Variants of a minibinder against palmitoyl-protein hydrolase

The target was a palmitoyl-protein hydrolase from Bilateria, possibly a single domain of it.

Target sequence: MDQENTSFSVKLYIYDLSKGMARQLSSVMLGKQLDGIWHTAVVIHGEEFFYGGEGISSCPPGGTFLGHPDSVVDLGETEVTDDLFMNYLTSLGESTYSAESYKLFEHNCNTFSNEVAQFLTGRKIPSYITDLPSEVLSTPFGQALRPLLDSVAITPPGSNSINGRYGQR

Starting binder sequence: SKSEAGAVLIMMYTELPVLKQKVEFDRRRGMDEEADRYQREYDEVAKEVEEFYDAFYERYLKQ

All structures and effects on binding were computed rather than measured.

The first variant had arginine in place of Glu15, alanine in place of Pro17 and asparagine in place of Asp54. The starting binder could not be placed reliably, so its contacts were unknown. Following these changes, the complex showed greatly improved predicted binding, and the variant became the working design. Arg15 lay against target Leu148 and Ser151, hydrogen-bonding to the serine, while Ala17 grazed target Leu17 and Ser18 and Asn54 made no lasting contact. Removing a proline may have steadied the first helix, although no change was tested alone.

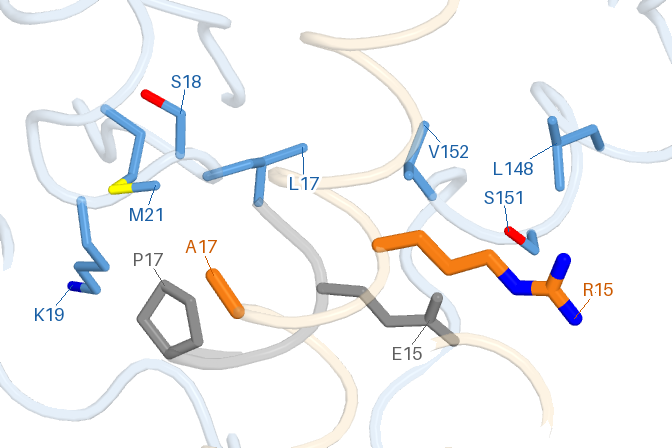
Arginine in place of Glu15 and alanine in place of Pro17 near target Leu17, Ser18, Leu148 and Ser151, with old side chains gray, new ones orange and target residues blue. Dashes in these pictures mark polar contacts in a single prediction; the text counts only contacts that most of the models share.

Next came leucine in place of Met11, tyrosine in place of Arg15 and arginine in place of Gln21. Met11 had rested on target Ile37 and Leu149, Arg15 on target Leu148 and Ser151, and Gln21 on target Lys19 and Phe65. Benchmarked against the working design, this variant ranked lower for predicted binding. Leu11 met target Leu145 and Leu148 instead, and Tyr15 lacked the hydrogen bond to target Ser151. These losses may have outweighed a new hydrogen bond from Arg21 to the backbone of target Leu17.

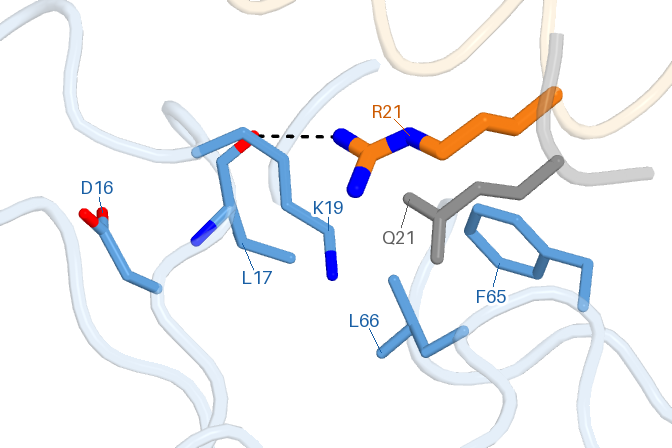
Arginine in place of Gln21, with target Leu17, Lys19 and Phe65.

Another variant had phenylalanine in place of Gly6, leucine in place of Ile10 and lysine in place of Ala17. Ile10 had nestled among target Ala22, Ser26, Met29 and Leu30, Gly6 had skimmed the latter pair, and Ala17 had grazed target Leu17 and Ser18. As modeled, the changes appeared to impair binding severely. No reliable complex emerged, perhaps because larger side chains at positions 6 and 17 crowded the helix away.

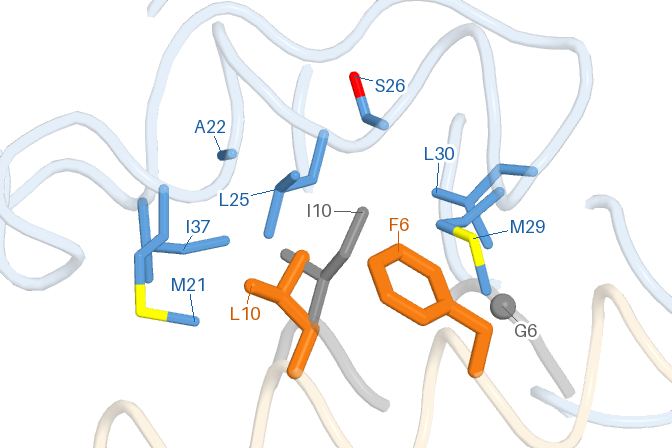
Leucine in place of Ile10 and phenylalanine in place of Gly6, with target Ala22, Ser26, Met29 and Leu30.

Valine was then put in place of Met11, asparagine in place of Arg15 and phenylalanine in place of Gln21, the residues that had met target Ile37 and Leu149, Leu148 and Ser151, and Lys19 and Phe65, respectively. Predicted recognition of the target was much poorer than in the working design. Phe21 kept the glutamine's partners, but Val11 and Asn15 lost their hold, probably being too short.

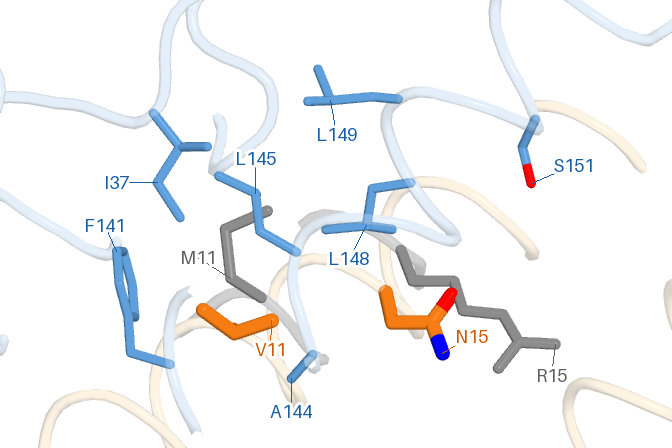
Valine in place of Met11 and asparagine in place of Arg15, with target Ile37, Leu148, Leu149 and Ser151.

The next variant had glutamine in place of Ser3, aspartate in place of Ala7, arginine in place of Ile10 and glutamine in place of Lys22. Ser3 and Ala7 had brushed target Leu30, Ile10 had occupied the patch around target Met29, and Lys22 had leaned on target Phe65. Following these changes, predicted binding was greatly impaired. The binder could not be positioned with confidence, plausibly because charges at positions 7 and 10 faced a largely nonpolar surface.

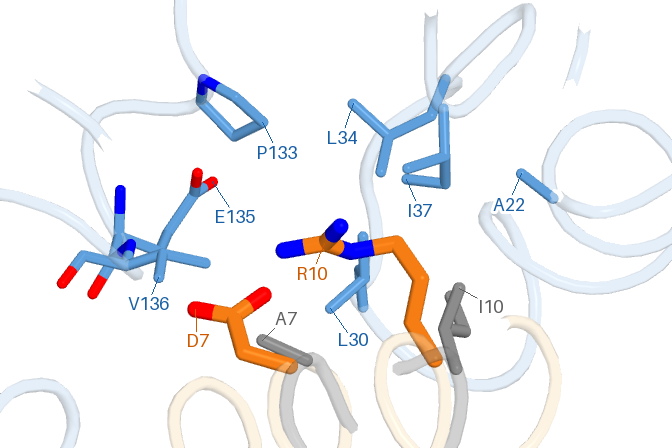
Arginine in place of Ile10 and aspartate in place of Ala7, overlaid on the working design's pose, with target Ala22, Leu30 and Ile37.

Aspartate in place of Glu4, arginine in place of Leu9 and tyrosine in place of Met11 were tried together. Glu4 had touched target Phe141, Leu9 target Met29, and Met11 target Ile37 and Leu149. Against the working design, the variant ranked lower for predicted binding. Asp4 only skimmed the target and Arg9 still met target Met29, but Tyr11 found no stable partner. The binder moved, losing contacts with target Lys19, Leu25 and Val28, possibly because a rigid ring fitted poorly where flexible methionine had been.

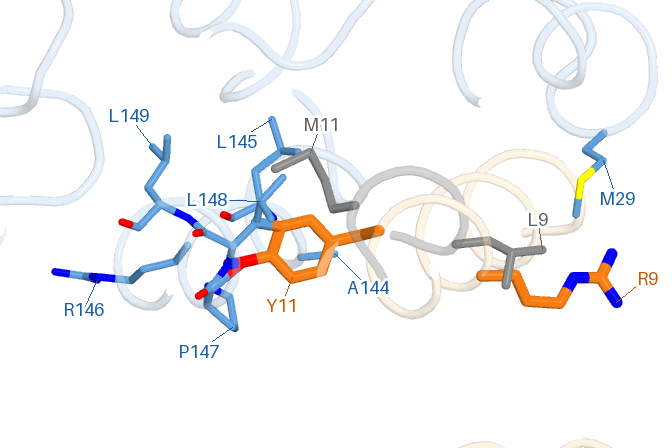
Tyrosine in place of Met11 and arginine in place of Leu9, with target Met29, Leu145, Leu148 and Leu149.

Aspartate in place of Glu4 was next combined with valine in place of Leu9 and arginine in place of Gln21. The old residues had contacted target Phe141, Met29, and Lys19 and Phe65, respectively. In the model, the changes appeared to enhance binding, and all were carried forward. Asp4 brushed target Pro140 and Phe141, Val9 stayed on target Met29, and Met11 gained target Leu145. Arg21 hydrogen-bonded to the backbone of target Leu17 and lay along target Leu17, Lys19, Phe65 and Leu66. Its reach may have offset the nearby positive charge of target Lys19, although its contribution was not isolated.

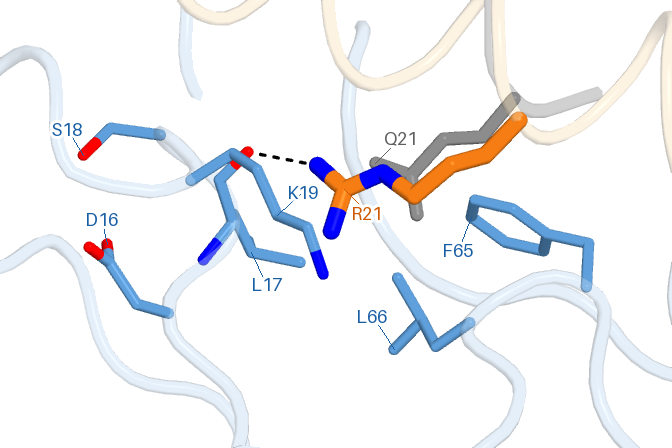
Arginine in place of Gln21, with target Leu17, Lys19, Phe65 and Leu66.

A further variant had glutamate in place of Asp4, leucine in place of Val9 and tyrosine in place of Asp26. Asp4 had brushed target Pro140 and Phe141, Val9 had touched target Met29, and Asp26 had no regular partner. Predicted recognition was poorer than in the working design. Glu4, Leu9 and Tyr26 met target Pro140, Met29 and Pro157, respectively, so the contacts did not explain the decline.

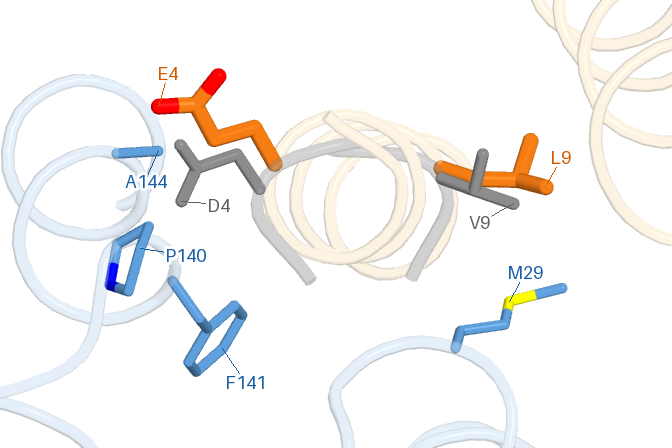
Glutamate in place of Asp4 and leucine in place of Val9, with target Met29, Pro140 and Phe141.

Histidine in place of Arg21, arginine in place of Phe25, phenylalanine in place of Tyr53 and valine in place of Leu61 came next. Arg21 had bonded to the target Leu17 backbone, Phe25 had covered target Thr64, Phe65 and Asn160, and Tyr53 and Leu61 had met target Met29 and Val28, respectively. Following these changes, predicted binding fell sharply. No dependable arrangement was found, perhaps because both neighbors of target Phe65 at positions 21 and 25 had been replaced.

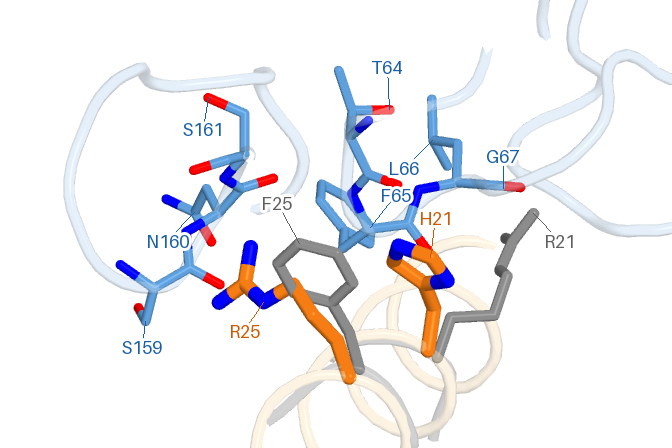
Histidine in place of Arg21 and arginine in place of Phe25, overlaid on the working design's pose, with target Thr64, Phe65, Leu66 and Asn160.

Another variant had aspartate in place of Gly6, tyrosine in place of Met11 and lysine in place of Arg21. Gly6 had skimmed target Met29 and Leu30, Met11 had met target Ile37, Leu145, Leu148 and Leu149, and Arg21 had bonded to target Leu17. Benchmarked against the working design, it ranked far lower for predicted binding. The binder settled differently, with Asp6 against target Met29 and Leu30, Tyr11 among target Ile37, Phe105, Val136 and Ile154, and Lys21 touching only target Phe65. The new contacts apparently could not replace the backbone hydrogen bond and lost hydrophobic contacts, including those of Val9 and Ile10 with target Met29.

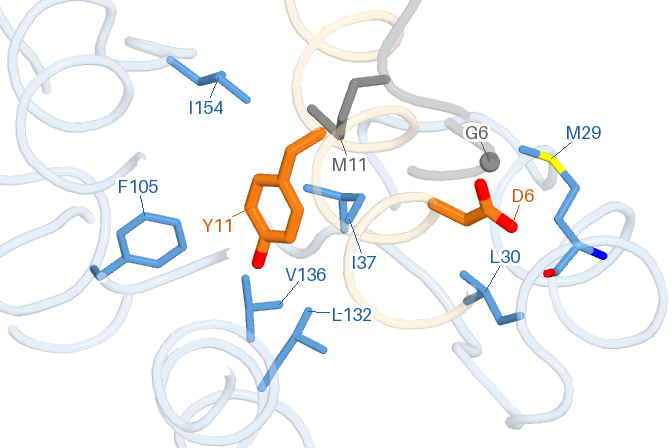
Tyrosine in place of Met11 and aspartate in place of Gly6, with target Met29, Leu30, Ile37 and Phe105.

Leucine was then put in place of Ala17, asparagine in place of Lys22, aspartate in place of Glu34 and valine in place of Tyr53. Ala17 had touched target Lys19, Lys22 target Phe65 and Tyr53 target Met29, while Glu34 had no settled contact. The modeled changes appeared to impair binding greatly. The complex was poorly defined, and crowding at position 17 or lost reach at 22 and 53 could have been responsible.

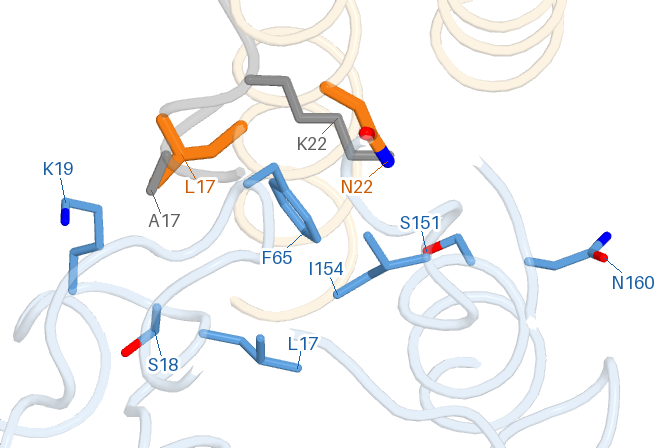
Asparagine in place of Lys22 and leucine in place of Ala17, with target Lys19, Phe65 and Asn160.

The following variant had lysine in place of Val8, lysine in place of Tyr38 and leucine in place of Phe56. Of these, only Phe56 had consistently touched the target, at Met29. Predicted recognition was about equal to that of the working design, which was retained. Leu56 kept that contact and neither lysine engaged the target, suggesting tolerant positions, although Ile10 lost target Met29 and Met11 lost target Ile37.

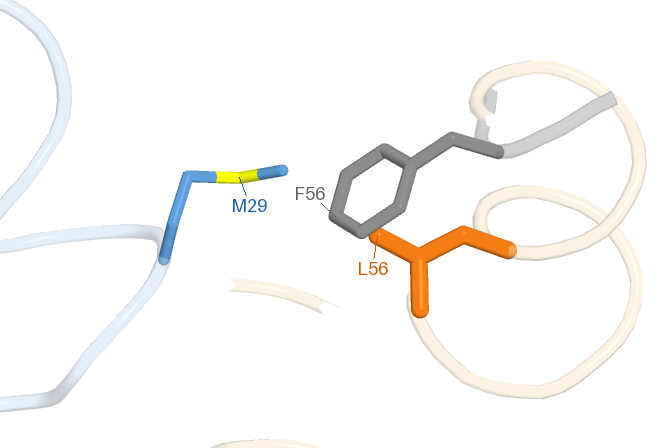
Leucine in place of Phe56, with target Met29.

Phenylalanine in place of Lys2, valine in place of Thr14 and serine in place of Lys22 were tried next. Lys2 had brushed target Val28 and Met29, Thr14 had sat against target Leu17, Ser18 and Ile37, and Lys22 against target Phe65. Following these changes, predicted binding was severely impaired. No trustworthy placement remained, and losing the threonine hydroxyl or the long Lys22 side chain may have contributed.

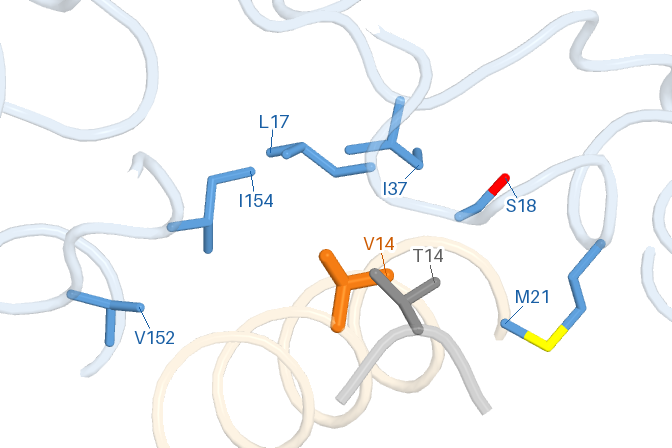
Valine in place of Thr14, with target Leu17, Ser18 and Ile37.

Another variant had arginine in place of Val8, phenylalanine in place of Tyr13, lysine in place of Glu41 and arginine in place of Glu44. Only Tyr13 had held a contact, with target Met21 and Leu25. Compared with the working design, the variant ranked higher for predicted binding and replaced it. Phe13 kept both partners, and the new basic residues stayed clear of the target. Lys22 gained hydrogen bonds to target Asn160 and the backbone of target Ser159, while Thr14 lost target Ile37. Phenylalanine may have suited its nonpolar neighbors better, but the added positive charge could also have mattered.

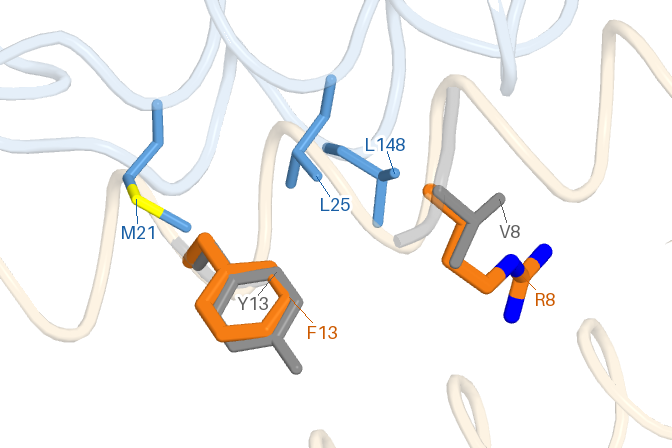
Phenylalanine in place of Tyr13 and arginine in place of Val8, with target Met21, Leu25 and Leu148.

Serine in place of Lys2, glutamate in place of Ile10, lysine in place of Ala17 and arginine in place of Lys22 followed. Lys2 had brushed target Val28 and Met29, Ile10 had filled the patch from target Ala22 to Leu30, Ala17 had touched target Lys19, and Lys22 had bonded to target Ser159 and Asn160. As modeled, the changes appeared to weaken binding drastically. The binder had no clear position, plausibly because Glu10 brought charge to a hydrophobic patch and Lys17 crowded target Lys19.

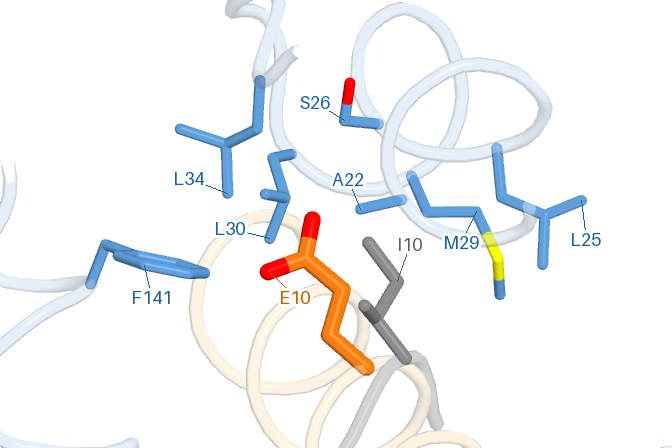
Glutamate in place of Ile10, overlaid on the working design's pose, with target Ala22, Leu25, Met29 and Leu30.

The next variant had alanine in place of Lys2, valine in place of Ala7, aspartate in place of Arg21 and alanine in place of Leu61. Lys2 and Leu61 had lain near target Val28, Ala7 against target Phe141, and Arg21 between target Leu17 and Phe65. Predicted recognition was far poorer than in the working design. No convincing complex formed. Aspartate could not donate the arginine's hydrogen bond, which was one possible cause.

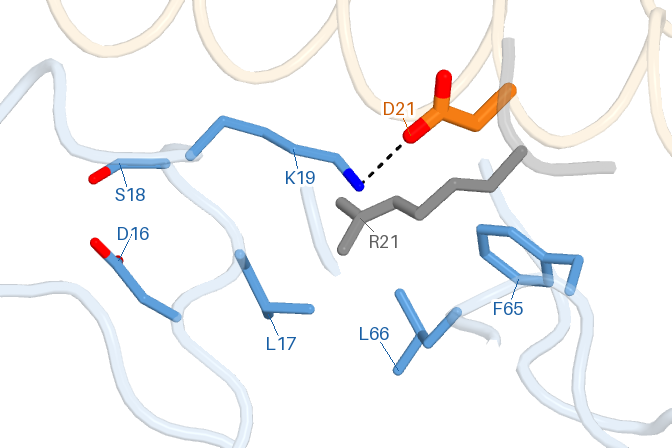
Aspartate in place of Arg21, with target Leu17, Lys19, Phe65 and Leu66.

Leucine was then put in place of Arg8, methionine in place of Phe13 and lysine in place of Arg21. Arg8 had no regular partner, Phe13 had covered target Met21 and Leu25, and Arg21 had bonded to target Leu17. Following these changes, predicted binding dropped steeply. Leu8 merely grazed target Phe141, Leu145 and Leu148, and Met13 lost target Leu25. Lys21 touched target Phe65 and Leu66 and stayed near the like charge of target Lys19 without the hydrogen bond, suggesting that positive charge alone was insufficient there.

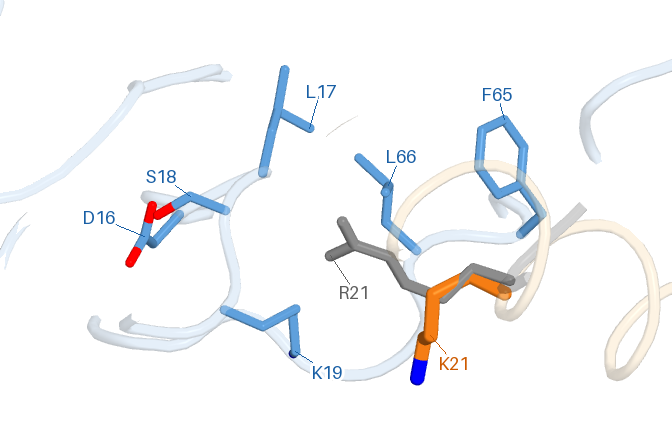
Lysine in place of Arg21, with target Leu17, Lys19, Phe65 and Leu66.

A further variant had valine in place of Ile10, phenylalanine in place of Ala17, isoleucine in place of Glu34 and phenylalanine in place of Tyr53. Ile10 had spanned target Ala22, Leu25, Ser26, Met29 and Leu30, while the others had met target Lys19, Ser159 (lightly) and Met29, respectively. Against the working design, it ranked far lower for predicted binding. Val10 reached only target Met21 and Ala22, Phe17 met target Met21, Ile34 made no lasting contact and Phe53 kept target Met29. Arg21 lost its packing against target Leu17 and Phe65, so an underfilled position 10 and an overfilled position 17 may have unseated the helix.

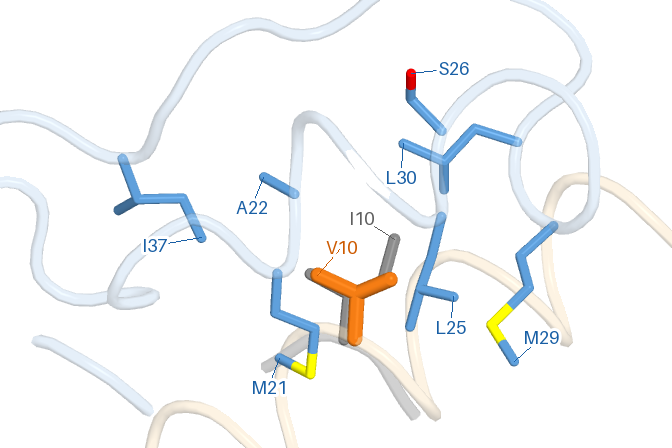
Valine in place of Ile10, with target Met21, Ala22, Leu25, Met29 and Leu30.

Methionine in place of Lys2, alanine in place of Asp26 and lysine in place of Leu61 were also combined. Lys2 had brushed target Val28 and Met29, Asp26 had brushed target Ser159, and Leu61 had rested on target Val28. The modeled changes appeared to impair binding greatly. Met2 skimmed target Met29, Ala26 and Lys61 had no stable partners, and the binder slid, separating Ile10 from target Ala22 and Phe13 from target Leu25. Leu61 may have been securing that edge of the interface.

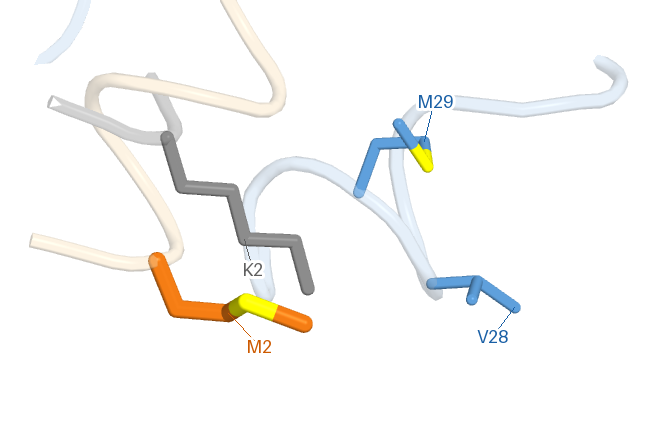
Methionine in place of Lys2, with target Val28 and Met29.

The best design overall was the variant that introduced Arg8, Phe13, Lys41 and Arg44, and it retained Asp4, Val9, Arg15, Ala17, Arg21 and Asn54 from earlier changes. Its predicted binding was far better than that of the starting binder, and its interface was modeled with confidence.

Final binder sequence: SKSDAGARVIMMFTRLAVLKRKVEFDRRRGMDEEADRYQRKYDRVAKEVEEFYNAFYERYLKQ

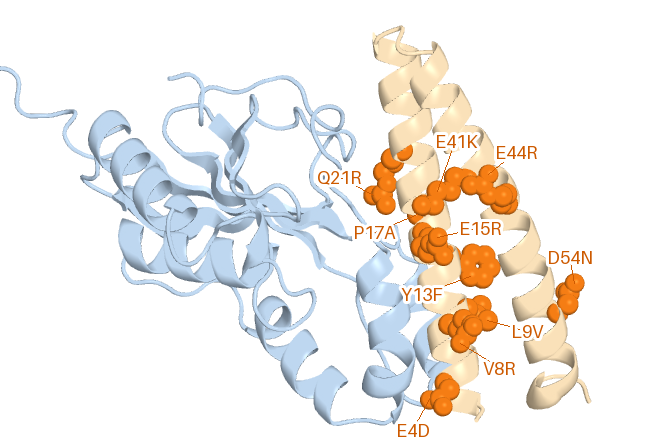
The whole final complex, with the target pale blue, the binder pale orange and side chains that differ from the start as orange spheres.

The predictions favored a binder whose first helix carried most of the interface, although changes were always grouped and individual preferences remain inferences. The hydrophobic center called for Ile10 against target Ala22, Leu25, Ser26, Met29 and Leu30, flexible Met11 against target Leu145, Leu148 and Leu149, and aromatic Phe13 against target Met21 and Leu25. Small residues at positions 6, 7 and 17 appeared to let the helix sit close, with Thr14 beside target Leu17 and Ser18 and long Arg15 reaching target Val152. Around target Phe65, the favored set was Val18, Phe25, Arg21 hydrogen-bonded to the target Leu17 backbone, and Lys22 hydrogen-bonded to target Ser159 and Asn160. On the second helix, Tyr53, a hydrophobic residue at 56 and Leu61 covered target Val28 and Met29.

The predictions disfavored variants with charge at position 10, a shorter or aromatic side chain at 11, bulk at 17, lysine instead of arginine at 21, or any tested replacement of Lys2, Lys22 or Leu61. Positions 8, 38, 41 and 44, which made no lasting contact, accommodated basic residues.